Student: The target is a DUF3757 domain-containing protein from Pseudomonas. Its site is a set of strands and adjoining loops, and the binder is a nanobody.

Target sequence: MRVLSTALLALFMSGTALAATCPEPKDIKEASTQSTEDGFSGYHYTSADGKWKGFAPNADDKGTKEVQLASLKFVNSQEGSTSTICRYTDAKGGGLSLSSKK

Starting binder: EVQLVESGGGVVQPGRSLRLSCAASGFTFSRFSMHWVRQAPGKGLEWIGNINSGGSTNYNPSLKSLVTISRDDSTNTLYLQMNSLRAEDTAIYYCARGFGKSTLLYYLNYWGKGTLVTVSS

Predicted starting complex, target first:
């Protein structure tokens, strides 16, 4: 547990450690139909608890998915001022980011 | 495979300028918006700004007077010019690929490893 360092203990005691645990890849769902975001067709992704969301545009104009959930792996997470970002990649290098509001 | 590699970080004195680069490969660079994001020690992510495929830019209002983002689509390179650097600008600087005109962080699906900038006398 990284909250035990002197500096991290101060952050932990302030409650900022509520930064969410990133969803496990097996708990990420892809929407059953495509959507369009900013003129790009692709798929929305949500965590099973509904708190995390993301979007990945299609890899090409044929509608090929950029992200293959079956091989998705967690990379890291980072806290932003208004949200937390969880990053993932699949076995072919496809990338997915999920965010949740603080 | 999408790759983003930042460079140009290092130690600089307060008041000086620094230019960071991000080399992109594995995708059609000119079709995507590109972003700079930084993280200071012990702090969260701070969005710096972006440059859209058409060349228009948006900046974090608190940094707008200090930074300029540009891109060179012929070399697949993104740039961040920073001026009048201060100790508070010490951070890891990341480039990230977005799309469209949105500044939503969950659109940033590909990130570089970052380059460290230390502003110190």
């Amino acid at each position: 547990m990284r909250v035990l360092s002197t500096a991290l203990l101060a952050l932990f005691m302030s409650g900022t450690a509520l930064a969410a645990t990133c969803p496990e890849p097996k708990d990420i769902k892809e929407a059953s139909t495509q959507s369009t975001e900013d003129g790009f067709s692709g798929y929305h992704y949500t965590s099973a608890d509904g708190k995390w969301k993301g979007f990945a545009p299609n890899a090409d104009d044929k509608g090929t998915k950029e992200v293959q959930l079956a091989s998705l792996k967690f990379v890291n997470s980072q806290e932003g001022s208004t949200s937390t970002i969880c990053r993932y990649t699949d076995a072919k290098g496809g990338g997915l980011s999920l965010s949740s509001k603080k | 495979e999408v790759q983003l590699v930042e460079s140009g970080g290092g130690v600089v004195q307060p008041g000086r300028s620094l230019r960071l680069s991000c080399a992109a490969s594995g995708f059609t660079f000119s079709r995507f918006s590109m972003h700079w994001v930084r993280q200071a020690p012990g702090k969260g992510l701070e969005w710096i700004g972006n440059i859209n495929s058409g060349g228009s830019t948006n900046y974090n209002p608190s940094l707008k007077s200090l930074v300029t983002i540009s891109r060179d689509d012929s070399t697949n390179t993104l740039y961040l010019q920073m001026n009048s650097l201060r100790a508070e600008d010490t951070a890891i600087y990341y480039c990230a690929r977005g799309f469209g005109k949105s500044t939503l962080l969950y659109y940033l699906n590909y990130w570089g490893k970052g380059t460290l900038v230390t502003v110190s006398s």

How should I read the comparisons?

Tutor: Every structure, and every gain, loss or lack of change, is computed rather than measured. Each variant alters the baseline, the best binder so far, and is compared with it. Numbering runs sequentially along each chain, without an antibody scheme.

Student: In the binder's CDR3, Arg97 forms a salt bridge with target Glu66. What does p.Arg97Asn do?

Tutor: Predicted affinity decreases sharply, and no reliable pose emerges. Asparagine is short and neutral, so it probably cannot replace arginine's reach and charge.

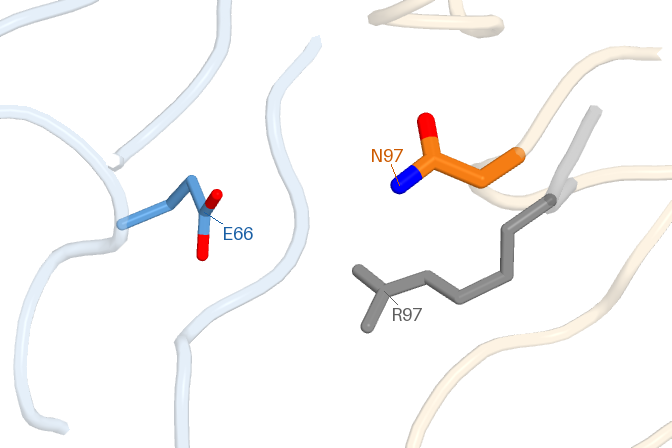
Binder p.Arg97Asn beside target Glu66, with the old side chain gray, the new one orange and the target blue. Only one of the repeated predictions is pictured each time, with dashes for its possible hydrogen bonds; the description keeps to bonds found in a majority of the models.

Student: What about p.Ser102Arg with p.Asn109Met, both in CDR3? Ser102's backbone hydrogen-bonds to target Asp38. Asn109 bonds to the backbone of target Phe55 and Ser97 and rests against Gly95 and Leu96.

Tutor: This variant comes out far behind in the prediction, with no dependable placement. Methionine cannot reproduce the amide's hydrogen bonds, a plausible cause, though the bulky arginine may contribute.

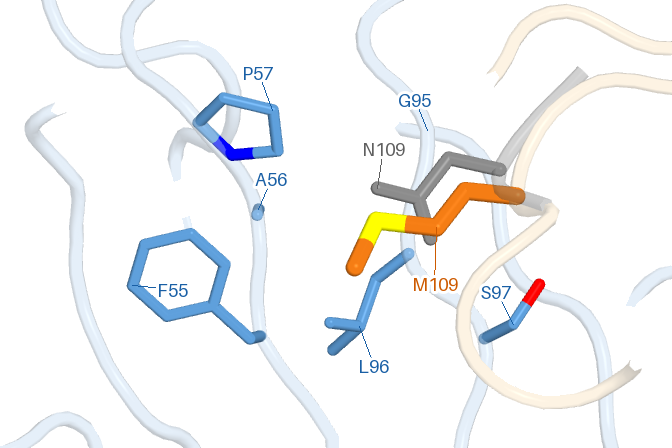
Binder p.Asn109Met among target Phe55, Gly95, Leu96 and Ser97.

Student: Phe32 in CDR1 grazes target Phe40, while Tyr106 in CDR3 lies against target Lys53, Gly54, Leu98 and Ser99. How do p.Phe32Asp and p.Tyr106His fare?

Tutor: Predicted affinity decreases. Asp32 has no lasting contact, and His106 keeps only target Ser99, now with a hydrogen bond. Binder Tyr107 leaves target Phe55, although the framework picks up target Phe12. Reduced aromatic packing may be responsible, but neither substitution is isolated.

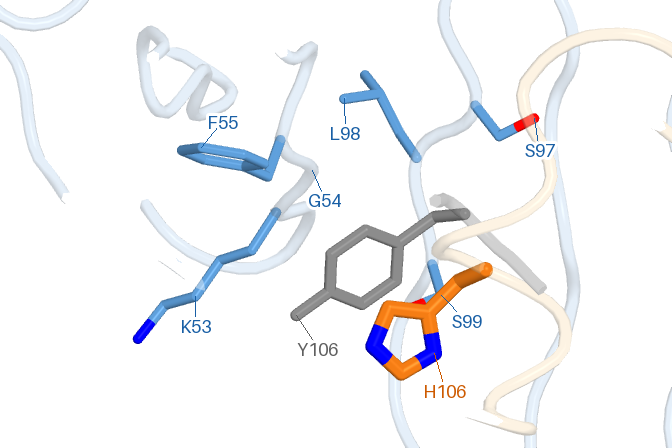
Binder p.Tyr106His near target Lys53, Gly54, Leu98 and Ser99.

Student: In CDR3, Phe99 nestles among target Glu37, Phe40, Phe55 and Pro57, and Tyr110 hydrogen-bonds to target Glu66 and the backbone of Gly95. What of p.Phe99Arg plus p.Tyr110Phe?

Tutor: Predicted affinity decreases greatly, leaving the pose uncertain. Putting charge into a largely hydrophobic patch could hurt, as could removing tyrosine's hydroxyl.

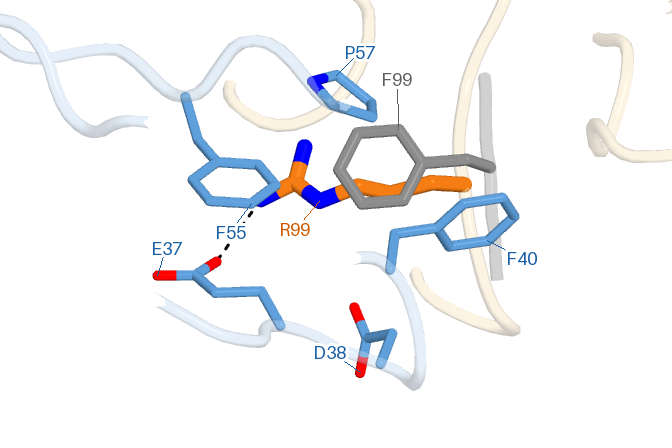
Binder p.Phe99Arg among target Glu37, Phe40, Phe55 and Pro57.

Student: Leu108 in CDR3 hydrogen-bonds through its backbone to target Ser97. What follows from p.Leu108Val?

Tutor: It comes out behind in the prediction. That bond survives, but the binder shifts, gaining contacts with target Phe40 and Gly93 while losing framework hydrogen bonds to target Gln78 and Glu79. Valine branches close to the backbone, which may alter how the loop sits.

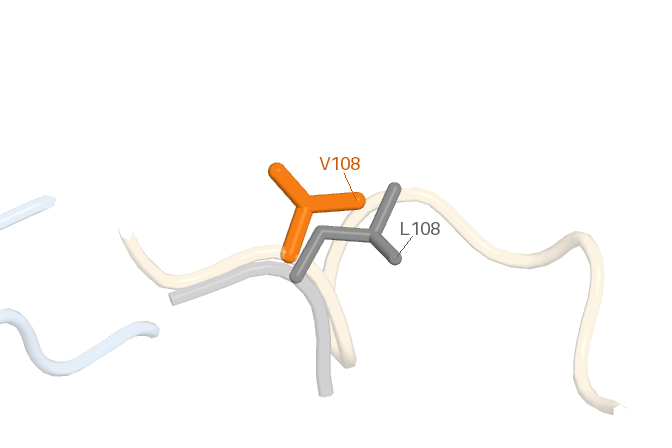
Binder p.Leu108Val, with no target residue near enough to draw.

Student: And p.Phe32Ile alone, replacing the ring that brushes target Phe40?

Tutor: Predicted affinity decreases steeply, with no trustworthy pose. So light a contact does not explain this; perhaps the ring supports the binder's own loops.

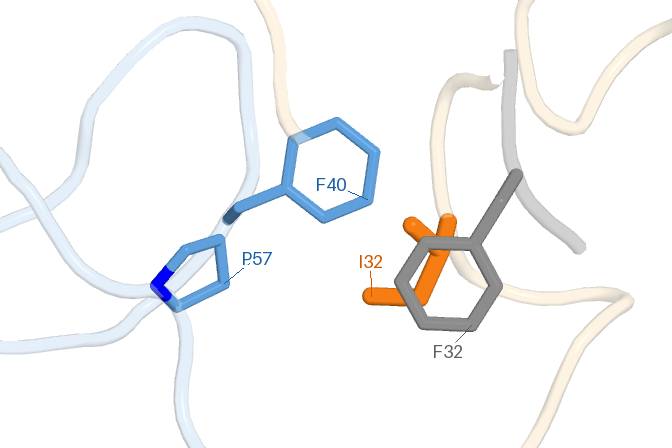
Binder p.Phe32Ile near target Phe40 and Pro57.

Student: Back at the salt bridge to target Glu66, how does p.Arg97His compare?

Tutor: It comes out far behind, without a settled predicted pose. Histidine is shorter and mostly neutral, so, like asparagine, it suggests this position needs a long, positive side chain.

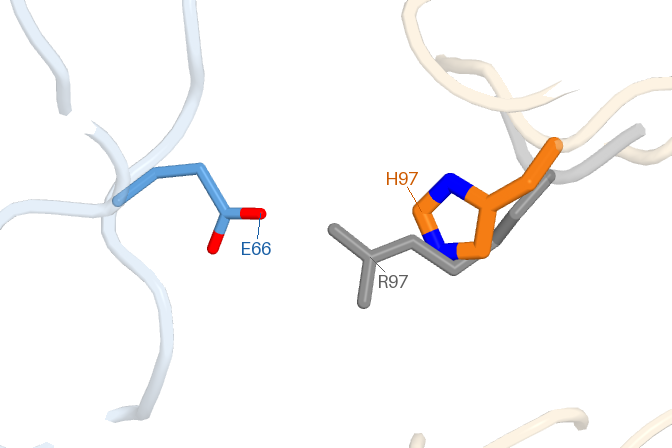
Binder p.Arg97His beside target Glu66.

Student: Gly100 in CDR3 only skims target Asp38 and Phe40. What happens with p.Gly100Ile?

Tutor: There is a large decrease in predicted affinity, and no clear pose. Isoleucine may crowd the loop or restrict a backbone shape that glycine allows.

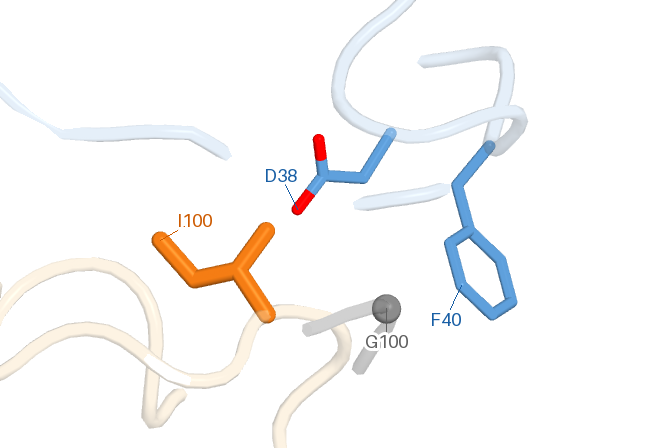
Binder p.Gly100Ile near target Asp38 and Phe40.

Student: Suppose p.Tyr107Asn accompanies p.Asn109Gln. Tyr107 in CDR3 hydrogen-bonds to target Glu37 and touches Phe55, while binder Asn109 bonds to the target's backbone.

Tutor: The pair comes out far behind in the prediction and cannot be placed reliably. Asn107 may fall short of its partner, and Gln109 may overshoot; their effects cannot be separated.

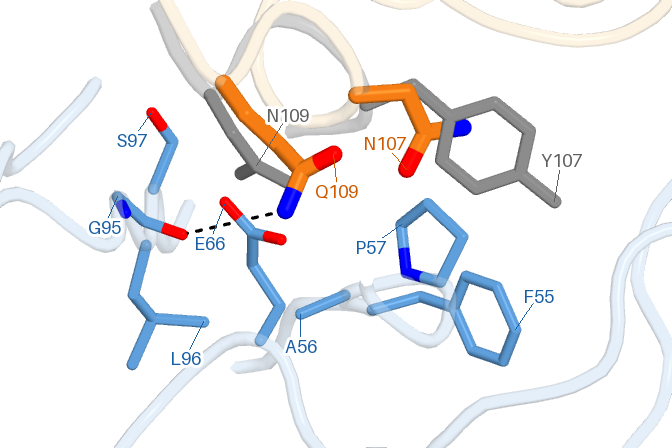
Binder p.Tyr107Asn and p.Asn109Gln with target Phe55, Gly95, Leu96 and Ser97.

Student: What about p.Phe32Tyr with p.Tyr106Asn? The old rings graze target Phe40 and cover the patch around target Ser99, respectively.

Tutor: Predicted affinity increases, and both substitutions enter the baseline. Tyr32 presses against target Phe40 and hydrogen-bonds to target Asp60, which binder Thr28 now engages too. Asn106 bonds to target Lys53's backbone, while framework Tyr94 loses its bond to target Gln78. Keeping the ring at 32 while adding a hydroxyl plausibly helps, but either substitution could drive the gain.

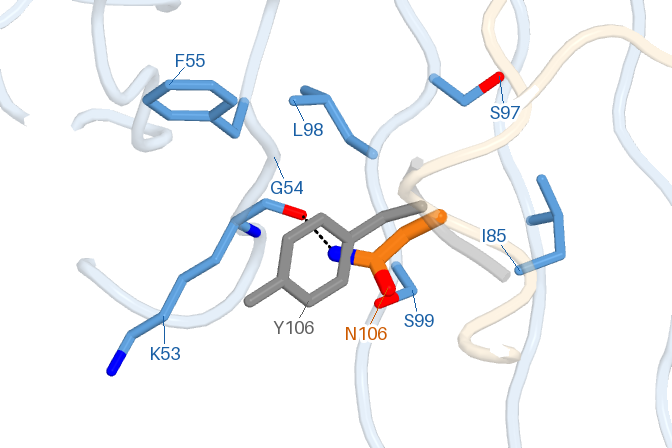
Binder p.Tyr106Asn near target Lys53, Gly54, Leu98 and Ser99.

Student: Binder Asn109 still bonds to the backbone of target Phe55 and Ser97. What does p.Asn109Leu do by itself?

Tutor: Predicted affinity decreases sharply, and the pose becomes unreliable. Leucine is similar in size but nonpolar, which points to the amide's hydrogen bonds as important.

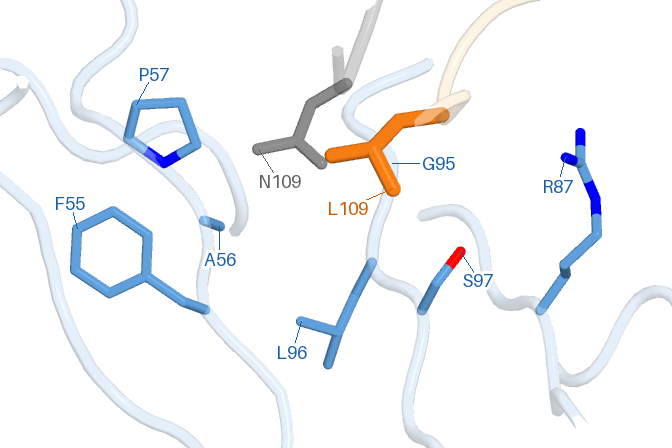
Binder p.Asn109Leu among target Phe55, Gly95, Leu96 and Ser97.

Student: Arg31 in CDR1 touches target Phe40 and forms a salt bridge with Asp60, while binder Leu108 bonds to target Ser97. How do p.Arg31Lys and p.Leu108Ile fare?

Tutor: They come out far behind in the prediction. The contacts with target Phe40 and Ser97 persist, but the salt bridge disappears. That loss may matter, as may isoleucine's valine-like branching.

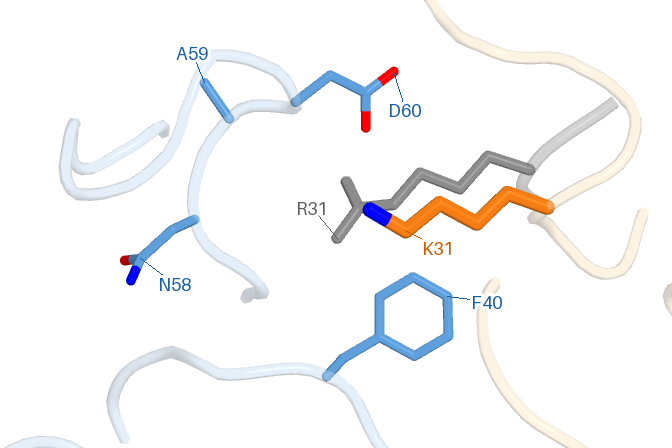
Binder p.Arg31Lys near target Phe40, Asn58, Ala59 and Asp60.

Student: And p.Tyr32Gly with p.Asn109Asp? Binder Tyr32 engages target Phe40 and Asp60, and binder Asn109 the target's backbone.

Tutor: Predicted affinity decreases greatly, with no convincing pose. Glycine removes the ring, and aspartate's side chain cannot donate hydrogen bonds to backbone carbonyls. Either could account for it.

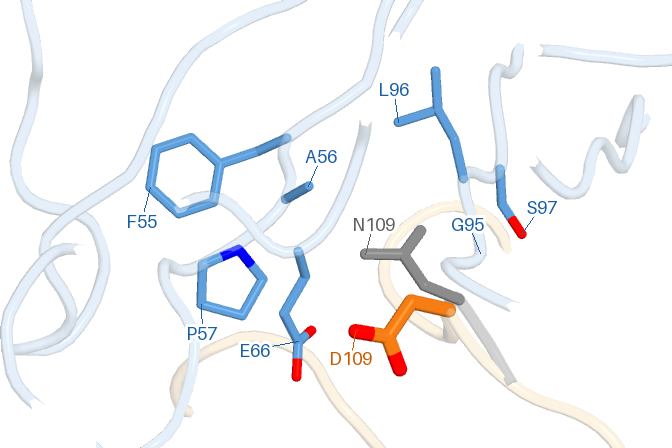
Binder p.Asn109Asp, laid onto the earlier design's pose, with target Phe55, Gly95, Leu96 and Ser97.

Student: Binder Asn106 contacts target Lys53 and Ser99, and binder Tyr107 contacts target Glu37 and Phe55. What comes of p.Asn106Glu with p.Tyr107Arg?

Tutor: This variant comes out ahead in the prediction and becomes the baseline. Glu106 retains target Ser99, and Arg107 forms a salt bridge with target Glu37. That charge pairing may outweigh the backbone hydrogen bonds lost to target Asp38 and Asp60, though the credit belongs to the two substitutions together.

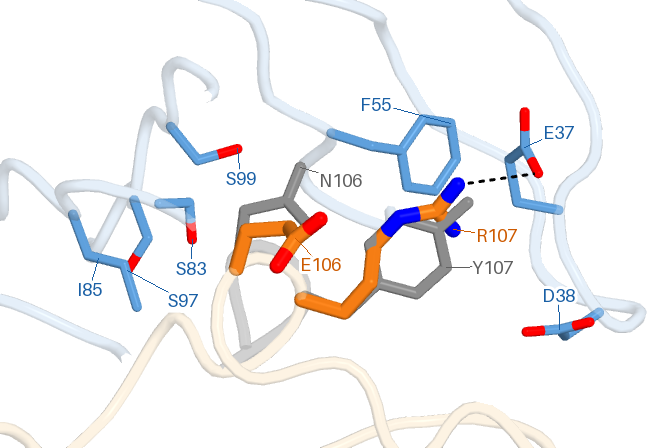
Binder p.Asn106Glu and p.Tyr107Arg with target Glu37, Phe55, Ile85 and Ser99.

Student: Binder Arg31 now only brushes target Phe40, and Leu105 in CDR3 rests on target Ile85. What about p.Arg31Lys with p.Leu105Asn?

Tutor: Predicted affinity decreases steeply. Lys31 gains a salt bridge to target Asp61 and Asn105 still touches target Ile85, but framework Gln39 loses its bond to target Gln78. A polar amide may suit the hydrophobic isoleucine poorly, although lysine could share the blame.

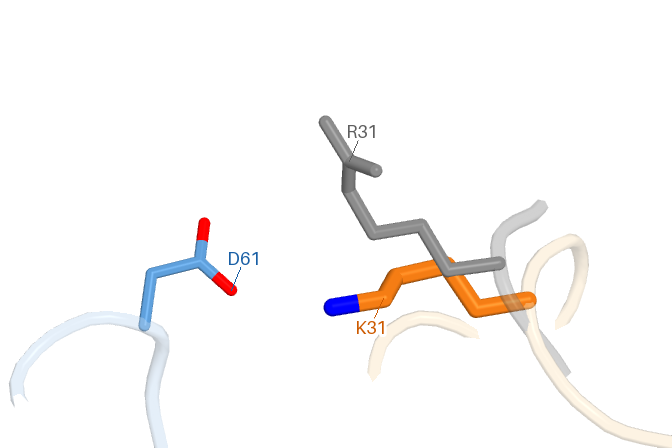
Binder p.Arg31Lys beside target Asp61.

Student: Binder Tyr110 lies along target Gly94 and Gly95 and hydrogen-bonds to Glu66. How does p.Tyr110Arg compare?

Tutor: It comes out behind in the prediction. Arg110 forms a salt bridge with target Glu66 and bonds to Gly93, but leaves Gly95, and the framework bond to target Gln78 goes. A flat ring probably fits this glycine stretch better.

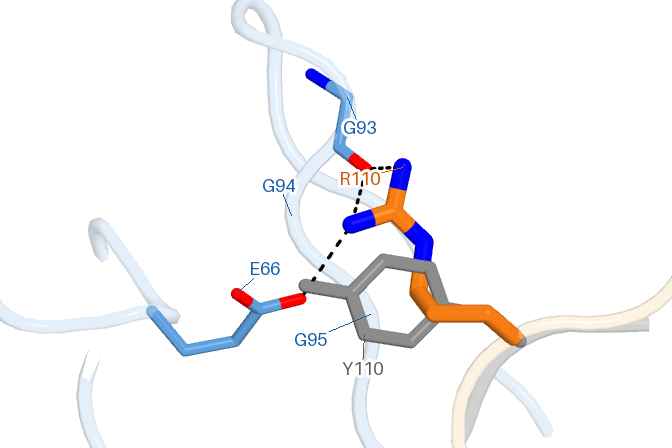
Binder p.Tyr110Arg with target Glu66, Gly93, Gly94 and Gly95.

Student: Leu104 in CDR3 has no persistent target contact. What does p.Leu104Pro do?

Tutor: Predicted affinity increases, and proline joins the baseline. It makes no lasting contact either, but the backbones of binder Lys101 and Ser102 now hydrogen-bond to target Asp38, and binder Glu106 reaches target Ile85. Proline may hold the loop in a suitable shape.

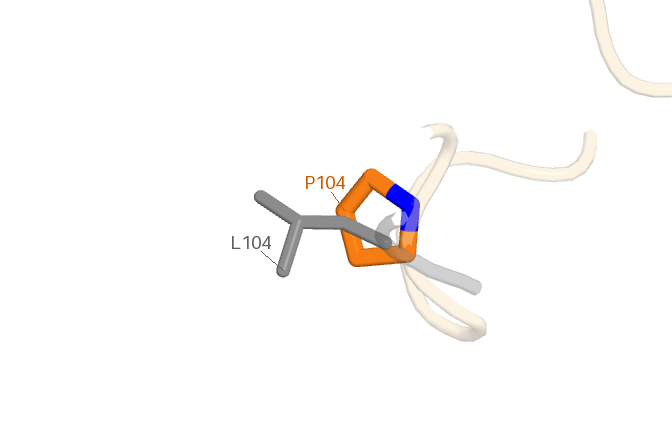
Binder p.Leu104Pro, with no target residue near enough to draw.

Student: And p.Gly100Ile with p.Ser102Gly? Binder Gly100 skims target Asp38 and Phe40, and binder Ser102's backbone bonds to that aspartate.

Tutor: Predicted affinity decreases. Ile100 touches target Asp38, but binder positions 101 and 102 lose their bonds to it. Added bulk or added flexibility may disturb the loop.

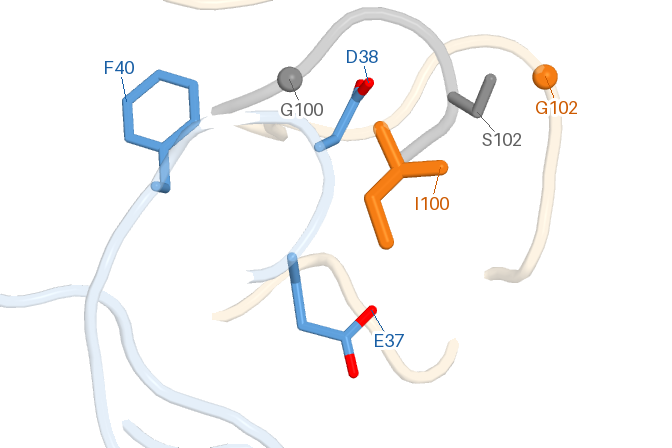
Binder p.Gly100Ile and p.Ser102Gly near target Glu37, Asp38 and Phe40.

Student: Which design is best overall?

Tutor: The baseline carrying p.Phe32Tyr, p.Leu104Pro, p.Tyr106Glu and p.Tyr107Arg. It comes out far ahead of the start, with a confidently predicted interface.

Final binder: EVQLVESGGGVVQPGRSLRLSCAASGFTFSRYSMHWVRQAPGKGLEWIGNINSGGSTNYNPSLKSLVTISRDDSTNTLYLQMNSLRAEDTAIYYCARGFGKSTPLERLNYWGKGTLVTVSS

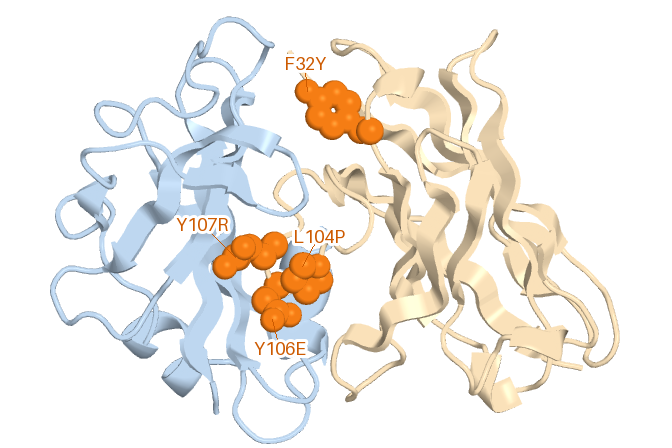
The final complex, with the target pale blue, the binder pale orange and side chains differing from the start as orange spheres.

Student: What does this target want from a binder?

Tutor: The predictions favor arginines at binder positions 97 and 107, facing target Glu66 and Glu37. They favor binder Phe99 on the hydrophobic patch, Asn109 bonding to exposed backbone, Tyr110 along the glycines and Tyr32 against target Phe40, with framework Gln39 and Leu45 holding target Gln78 and Glu79. Support for positions 99 and 107 comes only from contacts and paired substitutions.

Loop shape appears to matter too, favoring binder Gly100, Pro104 and Leu108. The predictions argue against shortening Arg97, replacing Asn109, removing the ring at 32 or 110, or putting side chains that branch near the backbone at 100 or 108.